Biochemist: The target is a cell wall galactomannoprotein from Akanthomyces, possibly a single domain of it: MRFNFRAIALSIGAAACLIHAVEASAATDAMTNIKDMIGDLDSVISKWNGKPLGSIIIAAKSQKIKKQVDKTTQIFQDMGKRTILDERELITAAAGALKNLGQATATLLQAKDQFFKLPMGSAIVFGILKALESSANKMTKQIVSGAPFGLEAEEKAMQSQVAEVFKKTLASFE

The starting design is a 65-residue minibinder: MFSEEEREELREIDSETLERMFEMFGRAYRENFDDGNEDEFDARMAAFRRELEEELEEFKRRRRR

Computed backbone of the complex, before any changes:
């Protein structure tokens, strides 16, 4: 094996390409999962009857979303700089997640009075929002840091939209 | 009405998970709504614990019918 320097270099290059392709697919799948989990949370909040047990389900699902976001942040961190080919499906999934985030936060605001009737209801809302905001901002920061040449502005715009959604939603519950 | 997945999650909630959630809620309350009234905080937390435990027990009874 040490006699063929070109074969060693080709093997290293092939392994790096395979590792990168797996990570790009995993990033898209993870983002799609985040999108779907936010959609499920939106549905749960919209159907909530205002009683304490449903608020525990809402909190538990939010915590699962946070864990998935933190895991996804690690995937982007491991990928480093991405290529335009890596972004095609990822941007579609990320846009879907942002759309679902906007809808879920609107639904949450419509349920504001139900939360405030619970003895600790406002704390449940802030606990959910602050935990998700922290993790979401870490994820979008990592996404922008690895943005392919030519997509930095678009990914920064999405980062700003995510941050604005959380900031506005938190301000509406003060 | 809870979905089947949500019902399964409720069946699996244990006291350790509930305590973590109550700790998170208490911390969020103090950080965002702290008016320094410890008696009000304790009363709110106690009321929430009581109401939740009653609803959870009722849920578990209905499921076993």
């Amino acid at each position: 094996m040490r006699f063929n320097f070109r074969a060693i270099a080709l093997s290293i290059g092939a392994a790096a390409c395979l590792i990168h392709a797996v990570e790009a697919s995993a990033a898209t799948d993870a983002m799609t999962n985040i999108k779907d989990m936010i959609g499920d949370l939106d549905s749960v909040i919209s159907k909530w009857n205002g009683k304490p047990l449903g608020s525990i389900i809402i909190a538990a699902k939010s915590q699962k979303i946070k864990k998935q976001v933190d895991k996804t942040t690690q995937i982007f961190q491991d990928m480093g700089k991405r290529t335009i080919l890596d972004e095609r499906e990822l941007i579609t999934a990320a846009a879907g997640a942002l759309k679902n985030l906007g809808q879920a936060t609107a639904t949450l605001l419509q349920a504001k009075d139900q939360f405030f009737k619970l003895p600790m209801g406002s704390a449940i809302v802030f606990g959910i929002l602050k935990a998700l905001e922290s993790s979401a901002n870490k994820m979008t920061k990592q996404i922008v840091s690895g943005a392919p040449f030519g997509l930095e502005a678009e990914e920064k715009a999405m980062q700003s939209q995510v941050a604005e959604v959380f900031k506005k939603t938190l301000a509406s519950f003060e | 009405m809870f979905s089947e997945e949500e019902r399964e999650e409720l069946r699996e909630i244990d006291s350790e998970t509930l305590e973590r959630m109550f700790e998170m809620f208490g911390r969020a309350y103090r950080e965002n709504f702290d008016d320094g009234n410890e008696d009000e905080f304790d009363a709110r937390m106690a009321a929430f614990r009581r109401e939740l435990e009653e609803e959870l027990e009722e849920f578990k009874r209905r499921r076993r019918r």

Where does it sit?

Structural biologist: Across a mostly helical surface. The target's Leu53, Ile56, Ile57, Met120, Ala123 and Ile124 form a hydrophobic patch, bordered by charged residues such as Asp40, Lys47 and Lys130. All structures and binding outcomes here are computed, with none measured at the bench.

Biochemist: Each round mutates the baseline, the best binder so far. What about p.Asn32Asp with p.Glu55Leu?

Structural biologist: Asn32 rests on target Phe126, while Glu55 lies against target Lys51 and Leu53, hydrogen-bonding to the latter's backbone. The pair comes out far behind in the prediction. No reliable pose emerges. Leucine's side chain cannot make that hydrogen bond, but the new charge at position 32 could also matter.

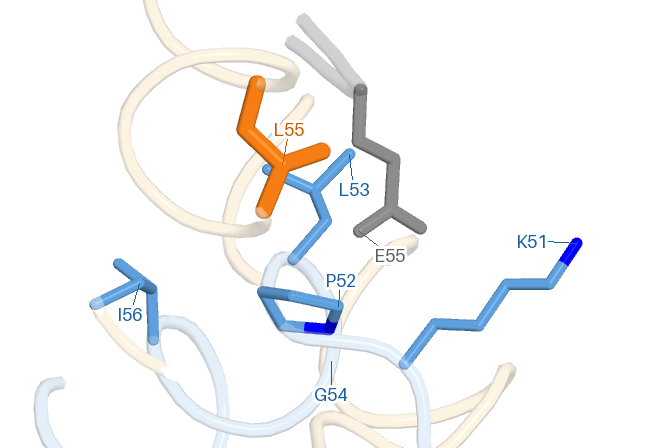
The p.Glu55Leu variant is laid onto the earlier pose near target Lys51 and Leu53, with the old side chain gray, the new orange and target residues blue. The close-ups each come from a single predicted structure, whose polar contacts are dashed; only those that persist from model to model count as bonds in the text.

Biochemist: What about p.Glu6Asp with p.Leu10Met?

Structural biologist: Glu6 touches target Ile57 and Lys61, close to the like-charged Asp40, and Leu10 meets target Leu53 and Ile57. This variant comes out ahead and becomes the baseline. Met10 keeps leucine's partners, while Asp6 has no consistent contact. Flexible methionine may fit better, or the shorter acid may ease repulsion; their effects aren't separated.

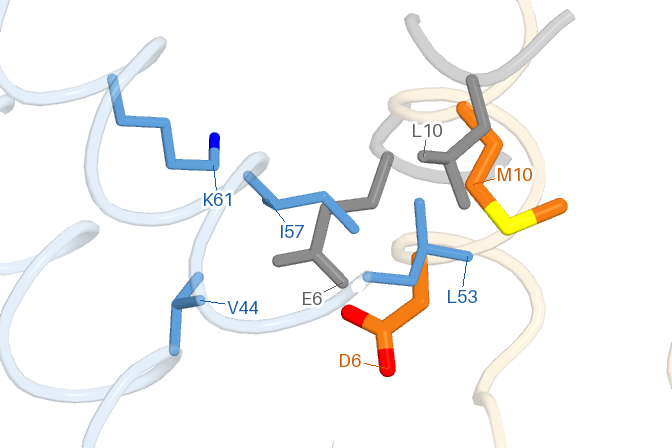
Mutations p.Glu6Asp and p.Leu10Met are shown with target Val44, Leu53, Ile57 and Lys61.

Biochemist: And p.Ala28Ser?

Structural biologist: Ala28 only grazes target Ala123 and Gly127. Serine comes out ahead in the prediction and is carried forward. It nestles against Ala123 and hydrogen-bonds to the target backbone at Ala123 and Gly127. A small hydroxyl probably suits this close approach between helices, reaching backbone atoms with little added bulk.

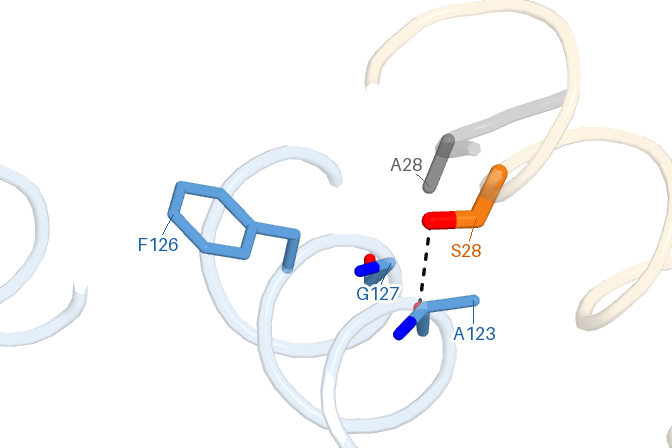
Mutation p.Ala28Ser is shown beside target Ala123, Phe126 and Gly127.

Biochemist: How do p.Asp6Glu and p.Ser28Val fare?

Structural biologist: Asp6 now brushes target Val44, and Ser28 makes those backbone bonds. The pair falls behind the baseline. Val28 touches target Ala123, Phe126 and Gly127 without hydrogen bonding, and Glu6 makes only glancing contacts. Losing the hydroxyl is a plausible cost, though restoring glutamate may contribute.

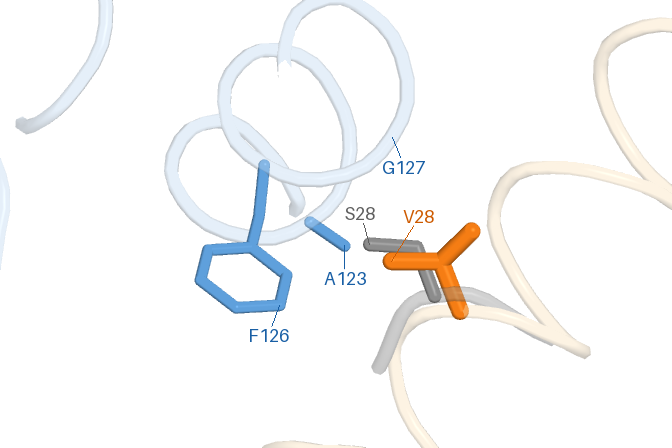
Mutation p.Ser28Val is shown beside target Ala123, Phe126 and Gly127.

Biochemist: What does p.Phe48Trp do?

Structural biologist: Phe48, in the binder's third helix, sits among target Pro52, Ile56, Pro119, Met120 and Ile124. The prediction puts tryptophan far behind. It keeps those partners except Pro52, and binder Asn32 loses a hydrogen bond to target Lys130. The larger ring probably fits poorly and disturbs packing farther away.

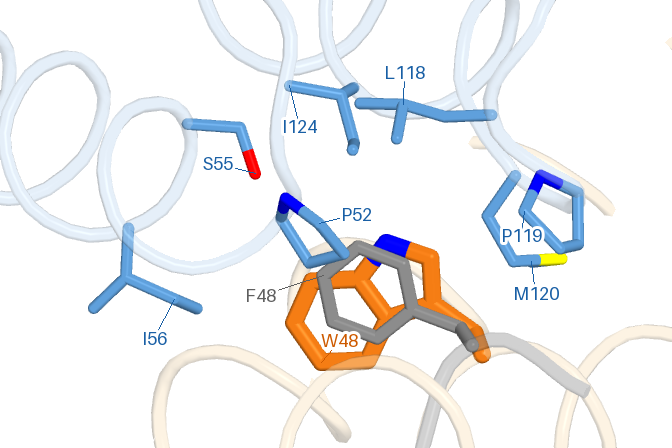
Mutation p.Phe48Trp appears among target Pro52, Ile56, Pro119, Met120 and Ile124.

Biochemist: And p.Tyr29Met?

Structural biologist: Tyr29, in the second helix, lies against target Met120 and Ala123. Methionine comes out far behind. It also reaches target Ile124, but the pose shifts, and binder Met21 loses target Ile56 and Ala59. The rigid ring may help set the helix's position.

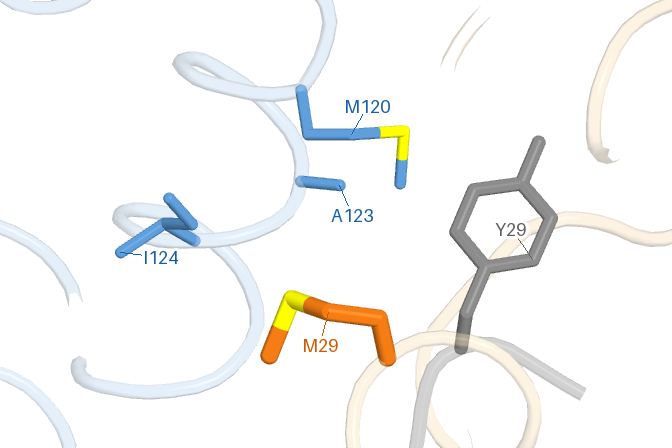
Mutation p.Tyr29Met appears with target Met120, Ala123 and Ile124, the old binder laid onto the new pose.

Biochemist: What about p.Met1Thr with p.Met21Thr?

Structural biologist: Met1 skims target Lys47, whereas Met21 spans target Ile56, Ala59, Ala60 and Gln63. Together they come out behind. Thr1 skims target Asn49, and Thr21 retains only Ala59. Threonine's shorter reach at position 21 seems the likelier cause.

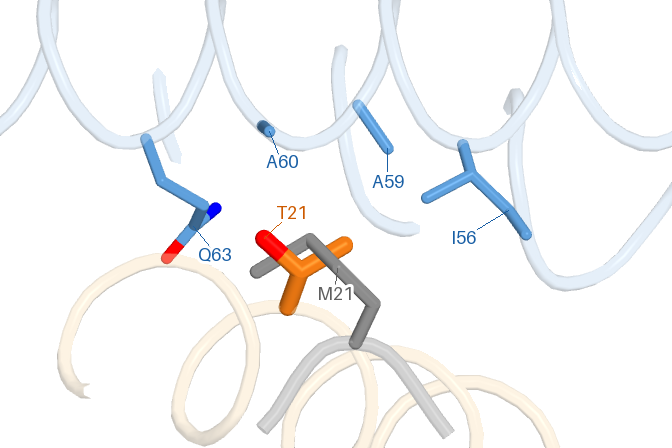
Mutation p.Met21Thr is shown with target Ile56, Ala59, Ala60 and Gln63.

Biochemist: How about p.Phe25Ala with p.Arg44Asn?

Structural biologist: Phe25 covers target Ile56, Ala59 and Ile124, and Arg44 hydrogen-bonds to the backbone of target Pro119. This variant lands far behind in the prediction. Ala25 keeps only Ile124, while Asn44 touches target Met120 and lacks the bond. Both lost hydrophobic burial and lost hydrogen bonding could contribute.

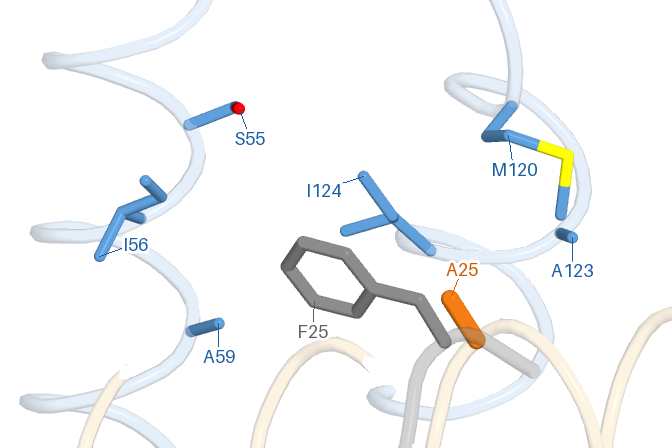
Mutation p.Phe25Ala appears near target Ile56, Ala59, Met120 and Ile124.

Biochemist: And p.Phe2Tyr with p.Phe25Ile?

Structural biologist: In this baseline, Phe2 in the N-terminal loop has no lasting contact, and Phe25 still covers target Ile56, Ala59 and Ile124. The pair comes out ahead, giving a new baseline. Tyr2 lies along target Lys47, Trp48 and Asn49, hydrogen-bonding to Asn49's backbone and side chain. Ile25 meets target Met120 and Ile124. Tyrosine may anchor the loop while isoleucine preserves hydrophobic bulk, but neither is tested alone.

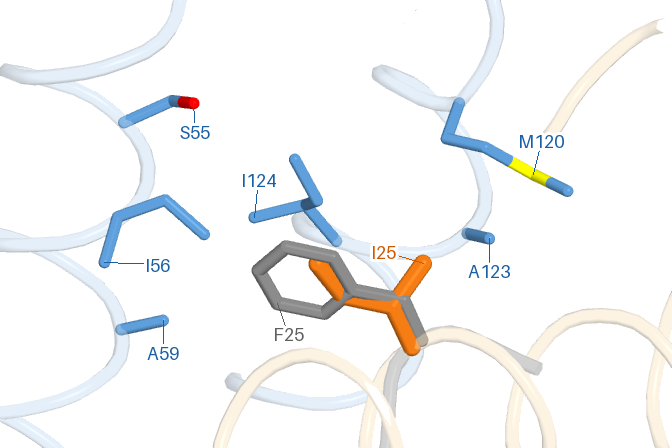
Mutation p.Phe25Ile appears near target Ile56, Ala59, Met120 and Ile124.

Biochemist: What happens with p.Tyr29Glu and p.Phe48Met?

Structural biologist: Tyr29 rests on target Met120 and Ala123, and Phe48 bridges the target's Pro52 and Met120 regions. The result is far behind the baseline. Glu29 keeps tyrosine's partners, but puts a charge against nonpolar surface, which is probably costly. Met48 gains target Leu118 while losing Ile56 and Ile124, suggesting that it fills the space less well.

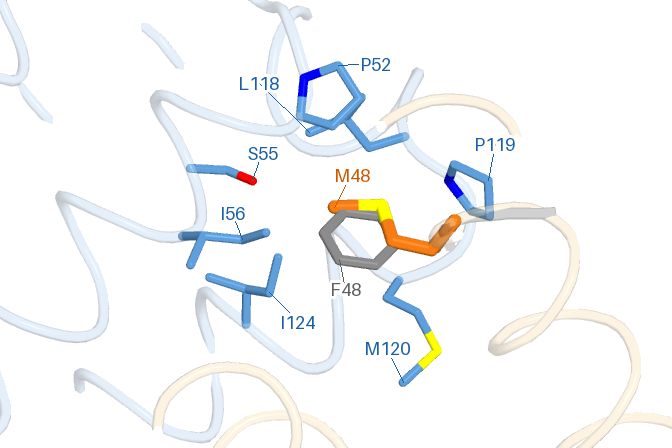
Mutation p.Phe48Met is shown among target Pro52, Ile56, Leu118, Met120 and Ile124.

Biochemist: And p.Asn32Tyr?

Structural biologist: Asn32 touches and hydrogen-bonds to target Lys130. The prediction is about level, so the baseline stays. Tyr32 lies against target Phe126 and Lys130 without the bond, and the added packing may offset that loss.

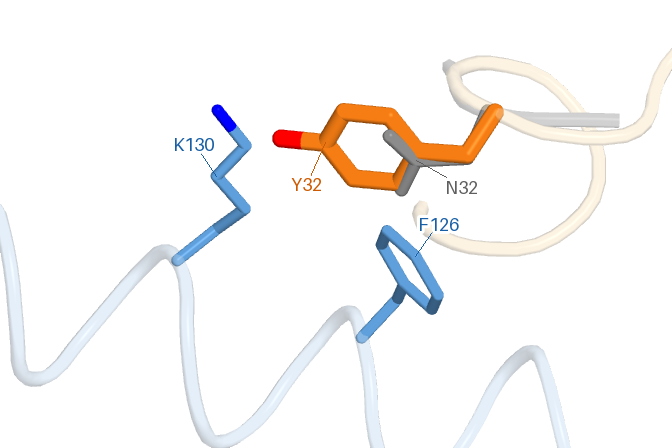
Mutation p.Asn32Tyr is shown beside target Phe126 and Lys130.

Biochemist: What about p.Phe41Tyr with p.Met45Phe?

Structural biologist: Both original residues contact target Met120 from the third helix. This round ends roughly even, and neither mutation is kept. Both replacements still meet Met120, so different large side chains may cover it comparably.

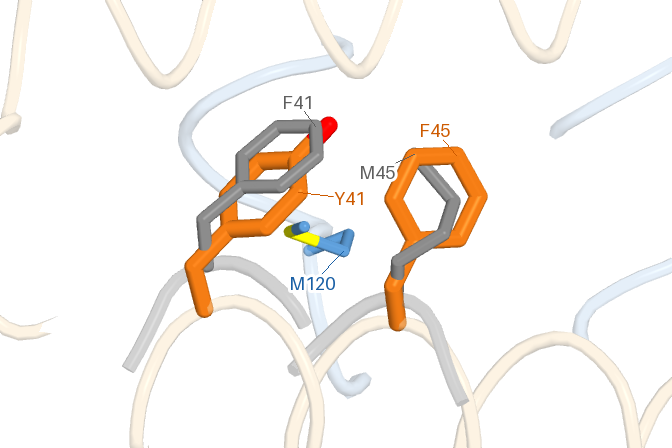
Mutations p.Phe41Tyr and p.Met45Phe appear with target Met120.

Biochemist: How do p.Tyr2Trp and p.Arg44Tyr fare?

Structural biologist: Tyr2 hydrogen-bonds to target Asn49, while Arg44 bonds to the target's Pro119 backbone and touches Met120. The variant comes out behind. Trp2 moves to target Gly54 and Ile57, and Tyr44 keeps only Met120. Aromatic packing apparently fails to repay the lost hydrogen bonds, though either mutation could dominate.

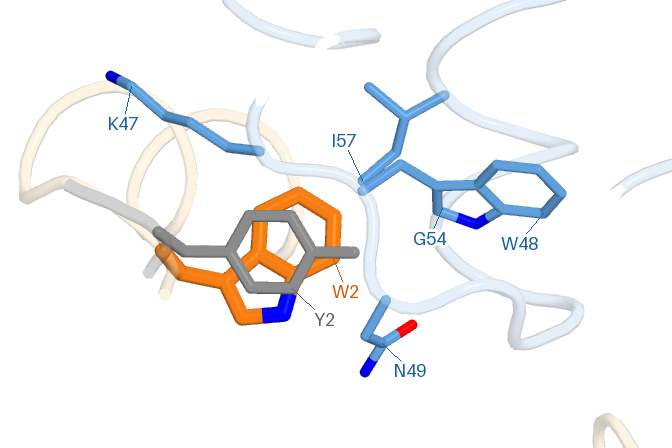
Mutation p.Tyr2Trp is shown with target Lys47, Trp48, Asn49, Gly54 and Ile57.

Biochemist: And p.Phe33Leu with p.Glu51Val?

Structural biologist: Phe33 contacts target Ser122, Ala123 and Phe126, and Glu51 leans on target Pro119. The prediction places this pair behind. Leu33 keeps the same neighbours, while Val51 switches to target Pro52. The contacts don't clearly explain the result.

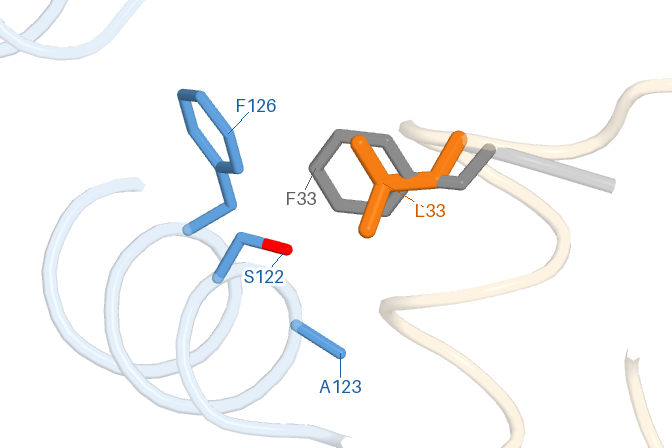
Mutation p.Phe33Leu appears beside target Ser122, Ala123 and Phe126.

Biochemist: What does p.Asp6Ile do?

Structural biologist: In the current baseline, Asp6 forms a salt bridge with target Lys47, despite lying near target Asp40. Isoleucine comes out far behind. The binder can't be placed with confidence, so its contacts are unknown. Losing the salt bridge may matter, as may removing an acid near the start of a helix, where negative charge is generally stabilizing.

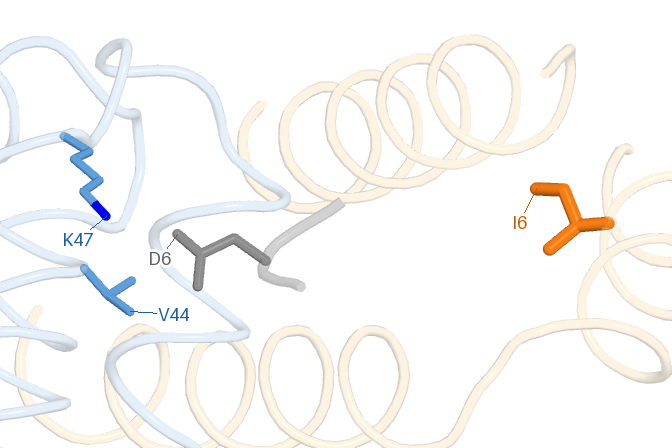
The p.Asp6Ile variant is laid onto the earlier pose near target Val44 and Lys47.

Biochemist: How about p.Met1Ala with p.Glu9Thr?

Structural biologist: Met1 brushes target Lys47, while Glu9 touches target Ile57 and forms a salt bridge with target Lys61. These mutations fall far behind in the prediction. There is no dependable pose to inspect. I suspect position 9, since threonine lacks the charge and favors helices less, but that mutation isn't isolated.

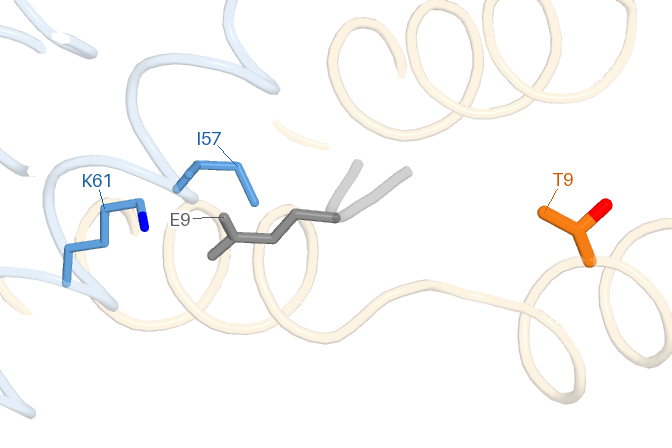
The p.Glu9Thr variant is laid onto the earlier pose near target Ile57 and Lys61.

Biochemist: And p.Ser3Trp with p.Leu18Ile?

Structural biologist: Ser3 hardly reaches target Lys47, and Leu18 just grazes target Ile56. The variant comes out about level and isn't kept. Trp3 finds no stable partner, and Ile18 remains marginal, suggesting that both positions are peripheral. Binder Tyr2 also loses target Lys47, Trp48 and its bond to the Asn49 backbone, so those contacts may be dispensable.

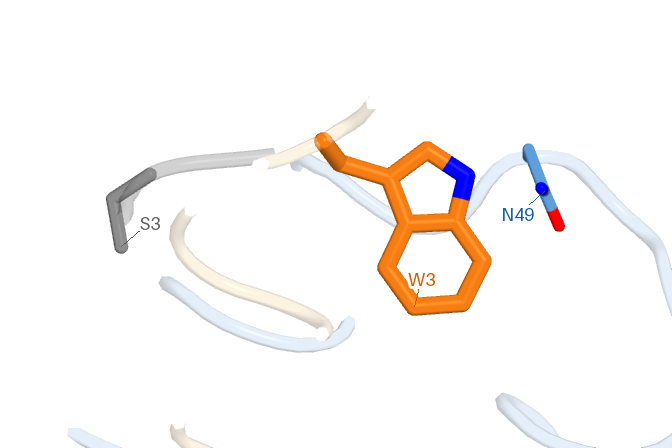
Mutation p.Ser3Trp appears near target Asn49, the old binder laid onto the new pose.

Biochemist: Which design is best overall?

Structural biologist: The one carrying p.Phe2Tyr, p.Glu6Asp, p.Leu10Met, p.Phe25Ile and p.Ala28Ser. It comes out far ahead of the start in the prediction, with a confidently modelled interface: MYSEEDREEMREIDSETLERMFEMIGRSYRENFDDGNEDEFDARMAAFRRELEEELEEFKRRRRR

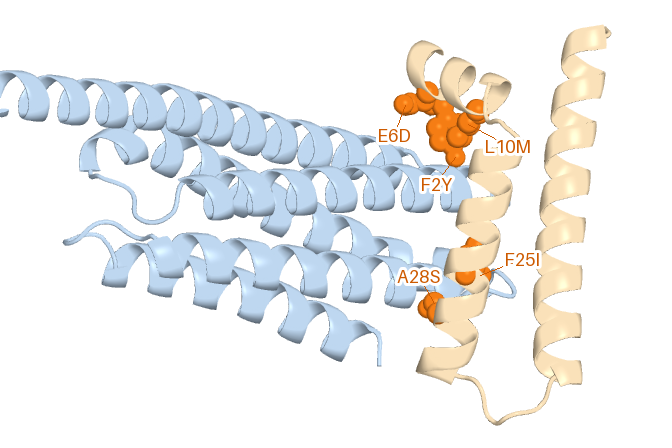
The whole final complex shows the target in pale blue, the binder in pale orange and the side chains that differ from the start as orange spheres.

Biochemist: So what does this target want from a binder?

Structural biologist: The predictions favor a closely fitted hydrophobic centre. On the binder, that means phenylalanine at 48 between target Pro52 and Met120, tyrosine at 29 against target Met120 and Ala123, and probably a long side chain at 21 and hydrophobic bulk at 25. Binder Met10 covers target Leu53 and Ile57, and binder Phe33 meets target Phe126.

Around that centre, they favor well-placed polar groups. Binder Ser28, bonding to the target backbone, is the only gain traced to a single mutation. Binder Asp6 and Glu9 pair with target Lys47 and Lys61, while binder Tyr2, Arg44 and Glu55 supply hydrogen bonds, although of these only position 6 is varied alone. Binder positions 3, 18, 32, 41 and 45 tolerate the replacements in the level rounds.

The predictions argue against tryptophan at 48, giving up the ring at 29 and isoleucine at 6. More tentatively, they disfavor short side chains at 21 and 25, and trading groups that bond to the target backbone for packing alone.